Nanobody variants against a bacterial DUF4160 domain-containing protein

The target, a bacterial DUF4160 domain-containing protein or one domain of it: MPTVLRIGPYRFFFYSNENAEPAHIHIQREKMLAKFWLKPVALASSTRFAPEELRKLEQLVVENRDTFLEAWNGYFSS

The starting binder, a 119-residue nanobody (VHH): QVQLQESGGGLVQAGGSLRLSCAASGYTGIFDQEGWYRQAPGKEREFVAAIFGNGNAIFADSVKGRFTISRDNAKNTVYLQMNSLKPEDTAVYYCAADRDVGDRNIDYWGQGTQVTVSS

The predicted pose of the binder on its target:
């Protein structure tokens, strides 16, 4: 599950075997987990994050969407 | 006792070039990802560039076309080549790496190296 990048306390990453799914990004802070789709950006699932924090995460995903897509496409380009 | 050691920071004039190195010790395998972050005074630490175990690289928009990243596996070292430097690139640059150990991702960080770009 390689890291794509880190922002503050958040780790943005992929699982290495998800190439059959639509482009998405996972986010971890401590025991809190979230998954966002990238086309378009939308929350897919979350565990332990408060709703207000999920709004902050959505904004971070929007701001970094192109970088996440480049990482996704470069990692899963088969 | 995995350790990351940055080197190559310093003073450089705008438009100049600098190469940062990140040498790893205490681990003989390949990290899942290695990258560079930077922090300017009064700002949050921000992503700069990364290289994955498969050789794919990604860059922050602010450095695309000016910076490149490479890995020398024989030296266990990652390089950040910084060209066309701007005063806005002034920051402490941190090397970071991670790897999976079982079901956990473990990250490692260097102590940082200062890059100062004068106008």
């Amino acid at each position: 599950m390689p890291t794509v990048l880190r922002i503050g306390p958040y780790r943005f990453f992929f699982y290495s075997n998800e190439n059959a799914e639509p482009a998405h990004i996972h986010i971890q802070r401590e025991k809190m987990l979230a998954k966002f789709w990238l086309k378009p950006v939308a929350l897919a699932s979350s565990t332990r994050f408060a709703p207000e924090e999920l709004r902050k995460l959505e904004q971070l995903v929007v701001e970094n969407r192109d970088t996440f897509l480049e990482a996704w496409n470069g990692y899963f380009s088969s | 006792q995995v350790q990351l050691q940055e080197s190559g920071g310093g003073l450089v004039q705008a438009g100049g070039s600098l190469r940062l190195s990140c040498a790893a010790s205490g681990y003989t395998g390949i990290f899942d990802q290695e990258g560079w972050y930077r922090q300017a005074p009064g700002k949050e630490r921000e992503f700069v560039a990364a290289i994955f175990g498969n050789g794919n690289a990604i860059f922050a928009d602010s450095v695309k076309g000016r910076f490149t990243i490479s890995r020398d596996n024989a030296k266990n070292t990652v390089y950040l080549q910084m060209n066309s430097l701007k005063p806005e690139d002034t920051a402490v640059y941190y090397c970071a790496a991670d790897r999976d150990v079982g079901d956990r991702n473990i990250d490692y960080w260097g102590q940082g190296t200062q890059v100062t770009v004068s106008s």

The site combines the target's N-terminal loop (M1 to T3), its strand residues V4, L5, R6 and R11, and a helical patch around E70, A71 and G74. The nanobody's CDR1 and CDR3 loops meet the N-terminal loop and strands, CDR2 reaches the helix, and framework residues contact target L5, R6 and E70. Numbering runs sequentially along each chain and follows no antibody scheme.

All structures and changes in binding here are computed, not measured. Each step modifies the working design, meaning the best so far, and is compared with it.

Step 1 is D98→H, in CDR3. The variant's engagement with the target is predicted to fade sharply. The aspartate hydrogen-bonds to target T3 and forms a salt bridge with target R6. Histidine is bulkier and has no negative charge to offer the arginine, a plausible cause, although the variant has no reliable bound model to inspect. D98 stays.

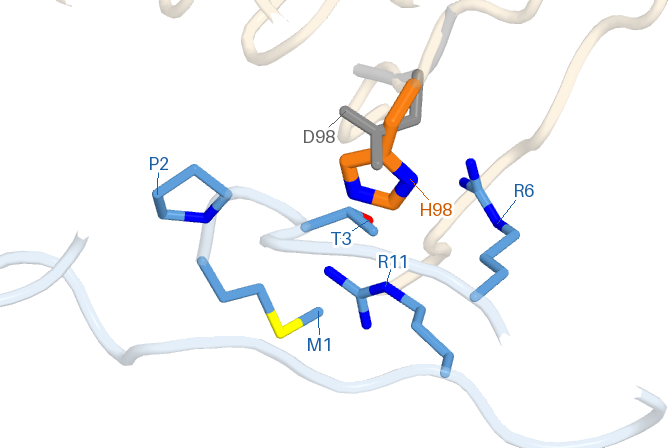
D98→H overlaid on the earlier design's pose, with the old side chain gray, the new one orange and target residues, including T3 and R6, blue. Throughout, dashed lines are the polar contacts of just the one model drawn; a bond that most other predictions lack is treated as absent in the text.

Step 2 is Q33→T, in CDR1. The prediction marks it as affinity-enhancing. Glutamine hydrogen-bonds to the backbone of target T3 and V4, while threonine keeps only the bond to T3 and still rests against that residue. Elsewhere, binder F52 and N54 gain contact with target Y75, and binder D100 settles against target M1. The shorter side chain may let the surrounding loops sit closer, outweighing the lost bond. T33 enters the working design.

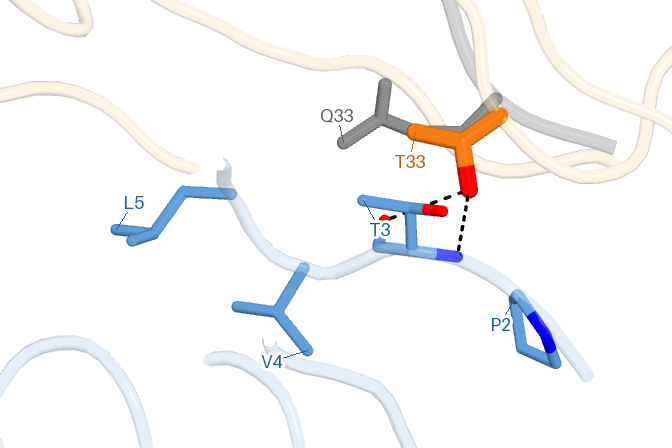
Q33→T beside target P2, T3, V4 and L5.

Step 3 is T33→Y. Predicted binding trails that of the working design by a wide margin. The variant cannot be placed with confidence, but a large aromatic ring probably does not fit where threonine meets the backbone of target T3. The replacement is dropped.

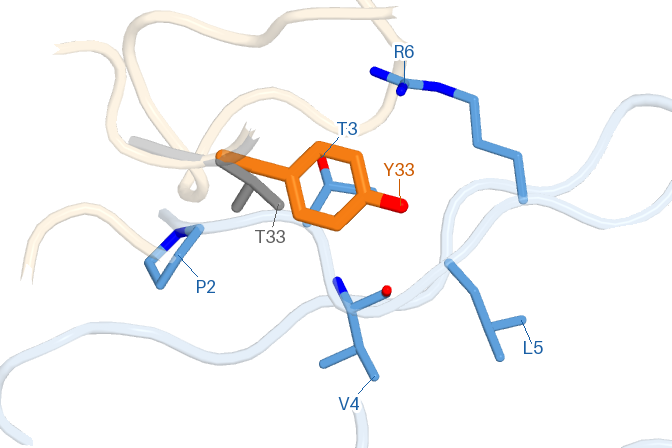
T33→Y overlaid on the earlier design's pose, with target P2 through R6.

Step 4 is T33→G. Modelled engagement falls steeply, and T33 is kept. No dependable complex emerges. Glycine leaves no side chain to lie against target T3 and may loosen CDR1, so smallness alone does not seem to be what this position needs.

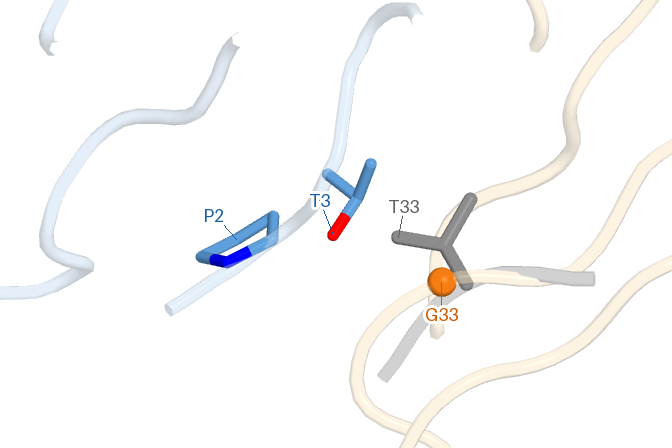
T33→G beside target P2 and T3.

Step 5 is T33→N + D98→G. The pair is computed to be strongly affinity-lowering and is set aside. Both original residues hydrogen-bond to target T3, so its two partners change at once. The resulting pose is uncertain, and the loss cannot be assigned to either replacement.

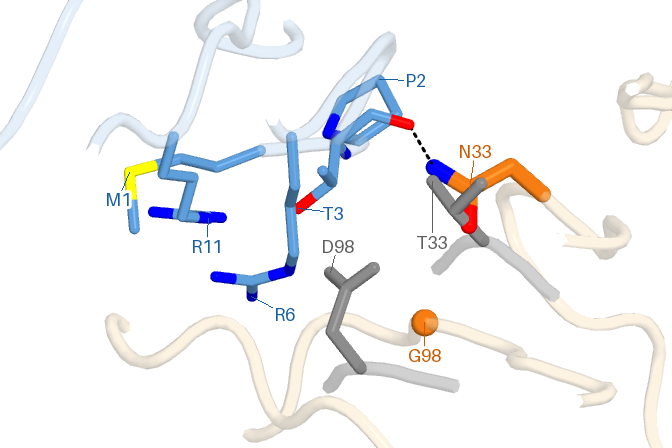
T33→N + D98→G with target M1, P2, T3, R6 and R11.

Step 6 is D32→R, in CDR1. Expected binding falls far behind that of the working design, which keeps D32. The aspartate lies against target P2. Arginine is much longer and reverses the charge, either of which could disturb the fit at the N-terminal loop, but there is no trustworthy pose to tell which.

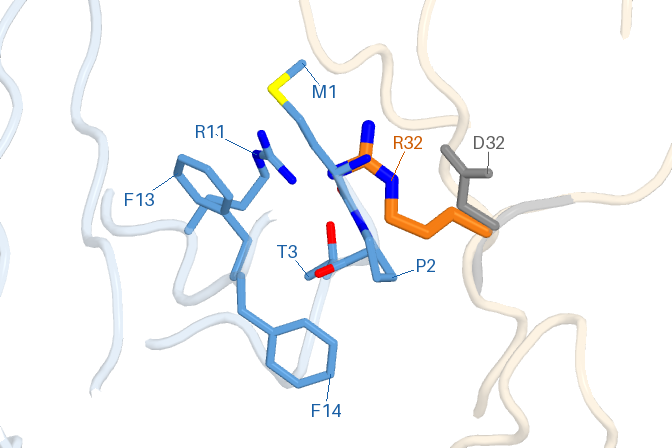
D32→R overlaid on the earlier design's pose, near target P2, R11, F13 and F14.

Step 7 is N105→Y, in CDR3. Engagement is predicted to weaken. Asparagine both touches and hydrogen-bonds to target R11, whereas tyrosine keeps the touch and bonds to target R6 instead. Binder N54 also exchanges its contact with target Y75 for a bond to the backbone of target G74. The new bonds apparently do not repay what is lost, and N105 remains.

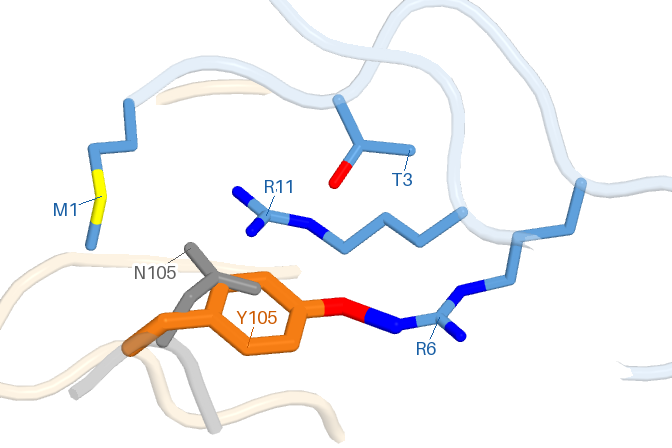
N105→Y with target M1, T3, R6 and R11.

Step 8 is D100→V, in CDR3. The prediction classes it as affinity-lowering. Valine still contacts target M1 but loses the aspartate's hydrogen bond to that residue's backbone. Binder F52 also leaves target P2 and Y75, and binder N54 leaves Y75. These losses seem to outweigh the gains, which include a bond from binder N56 to the backbone of target G74 and contact between binder I58 and target T67. Valine is not kept.

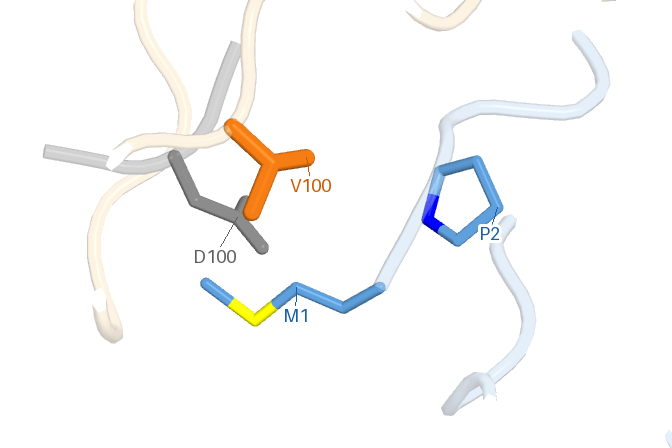
D100→V beside target M1 and P2.

Step 9 is D100→E. Modelled binding resembles that of the working design. Glutamate preserves the negative charge, the packing against target M1 and the bond to its backbone, so the extra methylene appears tolerated. Binder D98 gains packing against target T3 and shows the salt bridge to target R6, which the working design's model lacks at this stage. With no clear benefit, D100 stays in place.

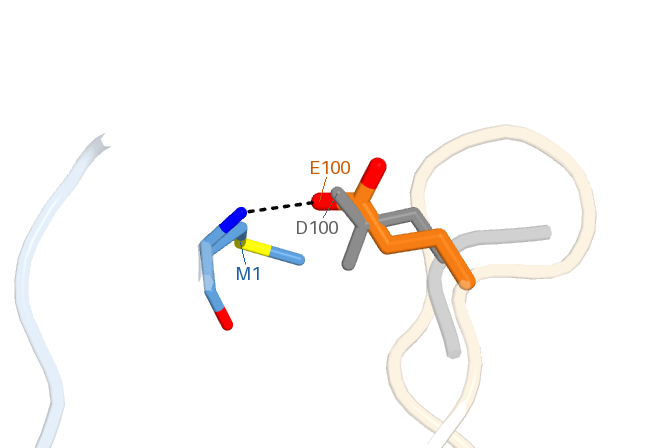
D100→E beside target M1.

Step 10 is D32→Y + I58→H. Engagement is expected to fade greatly, and neither replacement is retained. Binder D32 contacts target P2, while I58 in CDR2 nestles among target V4, E70 and A71. A bulky ring at the first position or a polar one at the second could spoil the fit, but the binding geometry is unresolved and the effects cannot be separated.

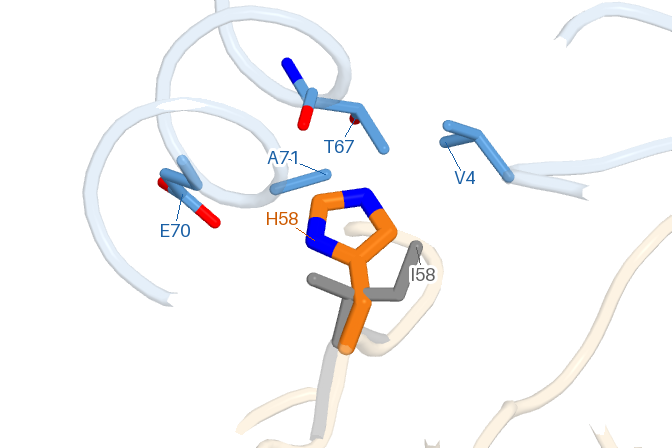
I58→H overlaid on the earlier design's pose, with target V4, T67, E70 and A71.

Step 11 is D98→N. The variant is predicted to be strongly affinity-lowering. Asparagine still hydrogen-bonds to target T3, now through the target's backbone, while binder W109 loses contact with target R6 and binder N54 with target Y75. Because asparagine is nearly the same size as aspartate, this result, together with D98→H, suggests that negative charge near target R6 matters. D98 is retained.

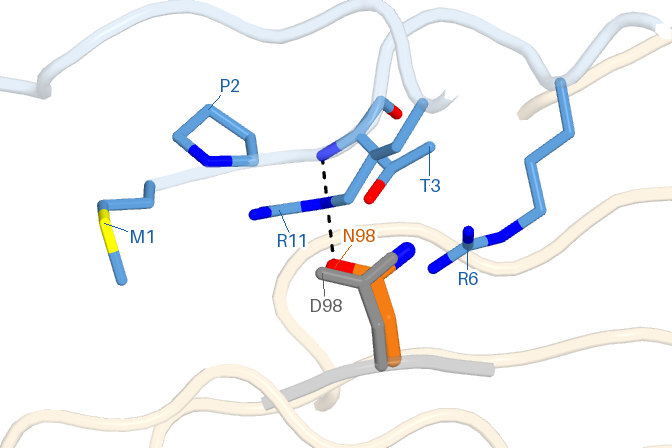
D98→N with target M1, P2, T3, R6 and R11.

Step 12 is D100→L. Computed binding trails that of the working design, so leucine is dropped. Like valine, it touches target M1 without the backbone hydrogen bond, and the same CDR2 contacts with target P2 and Y75 disappear. Added contacts from binder N56 and D98 do not make up the difference. A hydrophobic side chain seems a poor substitute for an acid here, even beside a methionine.

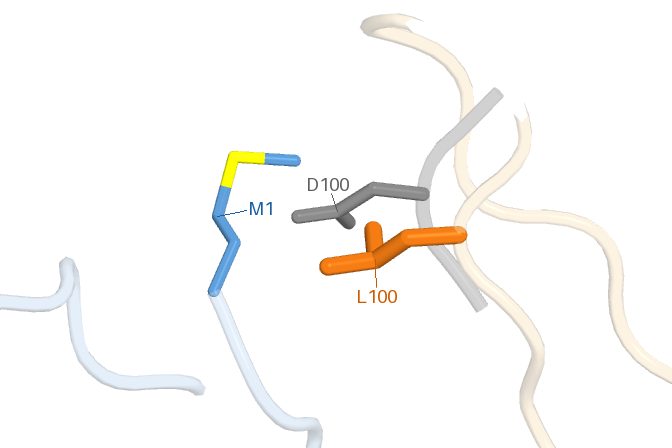
D100→L beside target M1.

Step 13 is D100→W. Predicted engagement drops heavily, and the working design is unchanged. No bound arrangement is reliable enough to read. Tryptophan removes the acid, as valine and leucine do, and its bulk may explain the larger penalty.

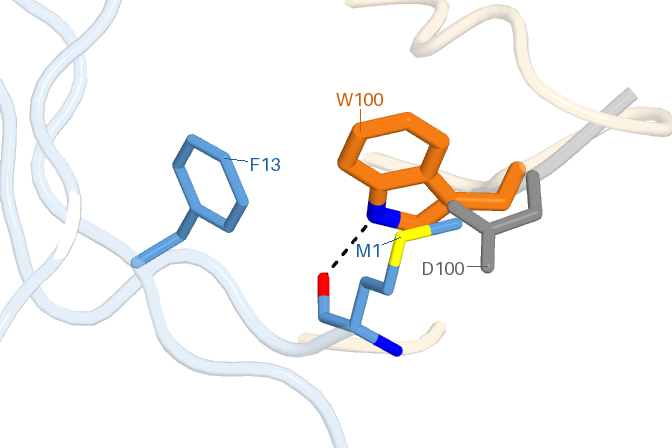
D100→W with target M1 and F13.

Step 14 is N56→H, in CDR2. It is computed to be affinity-enhancing. Histidine keeps the asparagine's contact with target G74 and adds a hydrogen bond to the backbone of target E70, while binder N54 gains one to the backbone of G74. A glycine leaves the helix backbone accessible, which may suit a flat, polar ring. H56 joins T33 in the working design.

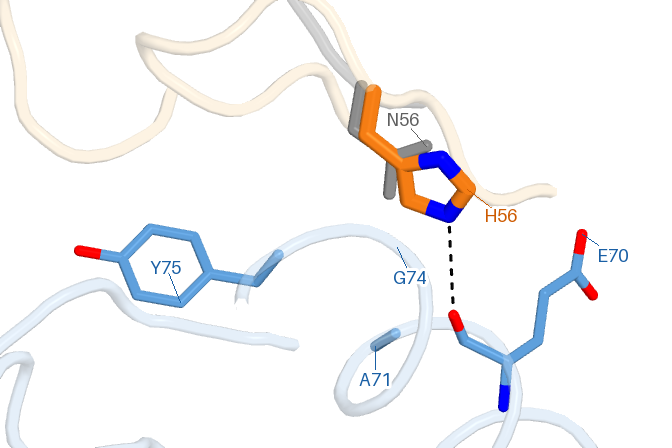
N56→H with target E70, A71, G74 and Y75.

Step 15 is T33→H + D98→M. Predicted binding lags far behind that of the working design, and the pair is discarded. It puts a ring where threonine meets target T3 and removes the acid near target R6. Both changes echo earlier losses, but their shares are unknown and the model offers no credible pose.

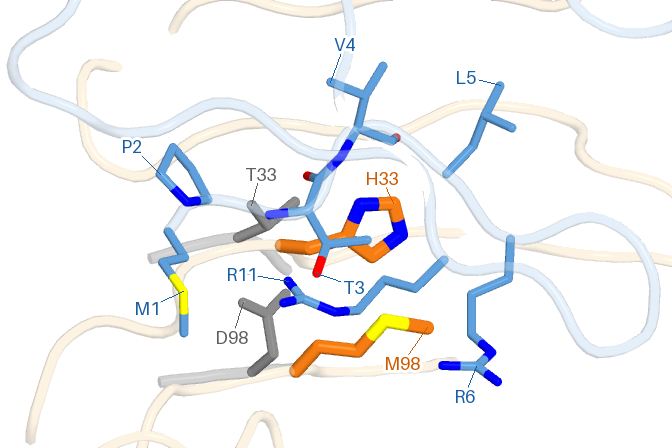
T33→H + D98→M with target M1 through R6 and R11.

Step 16 is D100→E + D103→G, both in CDR3. Engagement is predicted to intensify. E100 rests against target M1 without the aspartate's backbone bond, and binder position 103 only grazes M1 before and after. Binder D98 gains packing against target T3 and the salt bridge to target R6, while binder N105 loses a bond to the M1 backbone. D100→E alone was neutral in step 9 with the same gains at D98, so the contacts do not fully explain the improvement. Glycine may help the loop relax, but it is never tested alone and the background now includes H56. Both replacements are carried forward.

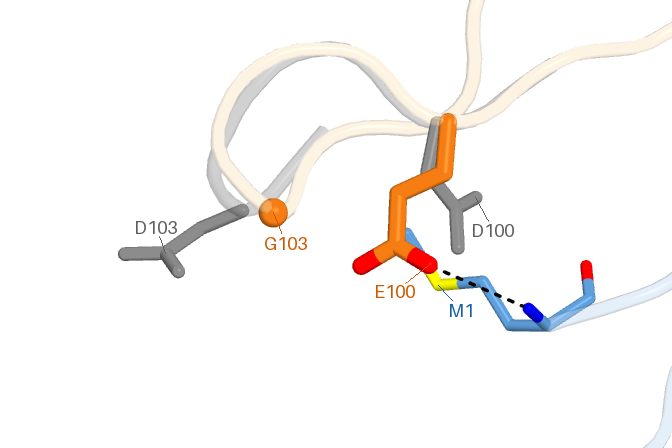
D100→E + D103→G beside target M1.

Step 17 is H56→F. The prediction rates it as affinity-preserving. Phenylalanine lies against target E70 and G74 but cannot make the histidine's hydrogen bond, and binder N54 trades its bond to target G74 for contact with target Y75. Packing seems to compensate for the lost bonds, suggesting that either ring suits this surface. H56 stays.

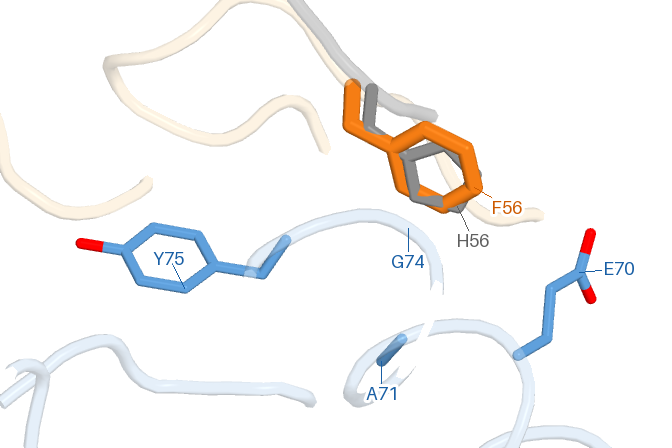
H56→F with target E70, A71, G74 and Y75.

Step 18 is R104→Q, in CDR3. Expected binding is about level with that of the working design. Either side chain merely brushes target M1, which probably explains why removing the positive charge matters little. R104 is kept.

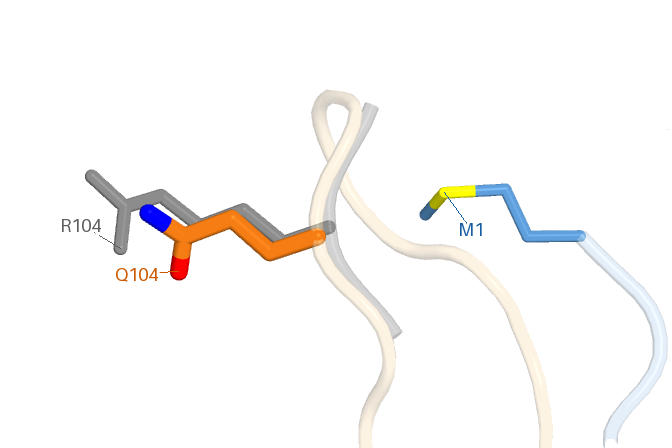
R104→Q beside target M1.

Step 19 is N105→L. Modelled engagement weakens, and N105 stays. Leucine has a similar shape and still lies against target R11, but its side chain cannot hydrogen-bond. Binder D98 also loses its packing against target T3. Both tyrosine and leucine give up the bond to R11, which points to that bond as the asparagine's useful contribution.

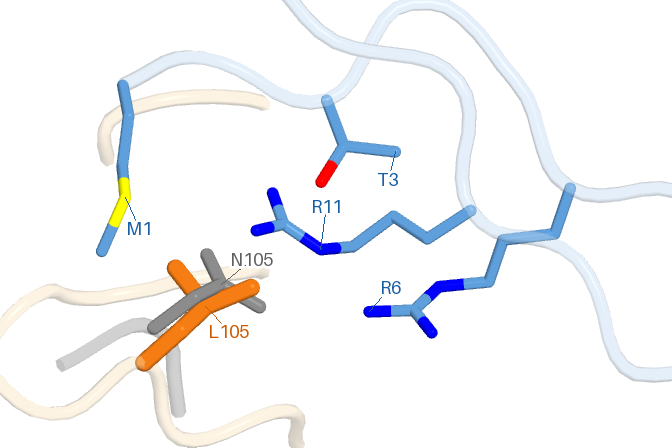
N105→L with target M1, T3, R6 and R11.

The best design of the series carries Q33→T + N56→H + D100→E + D103→G. Its predicted binding is far better than that of the start, and its interface is modelled with confidence.

Its sequence: QVQLQESGGGLVQAGGSLRLSCAASGYTGIFDTEGWYRQAPGKEREFVAAIFGNGHAIFADSVKGRFTISRDNAKNTVYLQMNSLKPEDTAVYYCAADREVGGRNIDYWGQGTQVTVSS

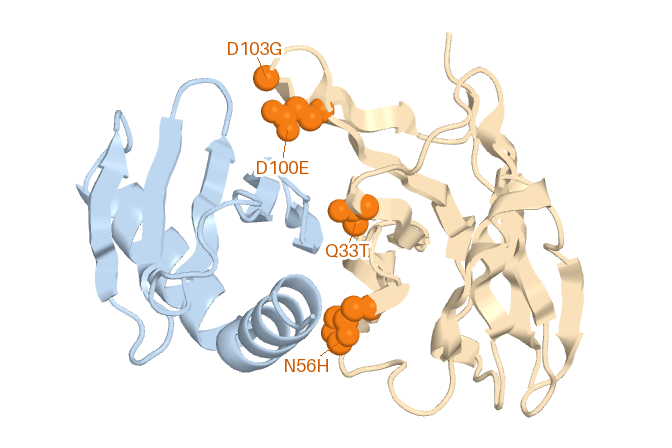
The whole final complex, with the target pale blue, the binder pale orange and the side chains that differ from the start as orange spheres.

The predictions favor a binder that meets the target's N-terminal segment with closely fitted polar side chains. Threonine is preferred at binder position 33, against target T3, over glutamine and especially over tyrosine or glycine. Position 98 calls for aspartate, serving target T3 and R6, and even its neutral amide fares badly. Position 100 favors an acid beside target M1, and position 105 an asparagine that bonds to target R11. Binder D32 is best left against target P2, though only arginine is tested there alone.

On the target helix, the predictions favor histidine or phenylalanine at binder position 56, alongside hydrophobic packing from F52 and I58 and hydrogen bonds from N54 to the target backbone. The final model also places binder Y37, D107 and W109 around target R6, binder F47 against target L5 and binder K64 in a salt bridge with target E70, although no step tests these. At the edge, binder position 104 tolerates glutamine, and 103 accepts glycine in company with E100. The changes to avoid are removing the charge at 98, placing a large ring or glycine at 33, putting arginine at 32, and trading the polar groups at 100 or 105 for hydrophobic bulk.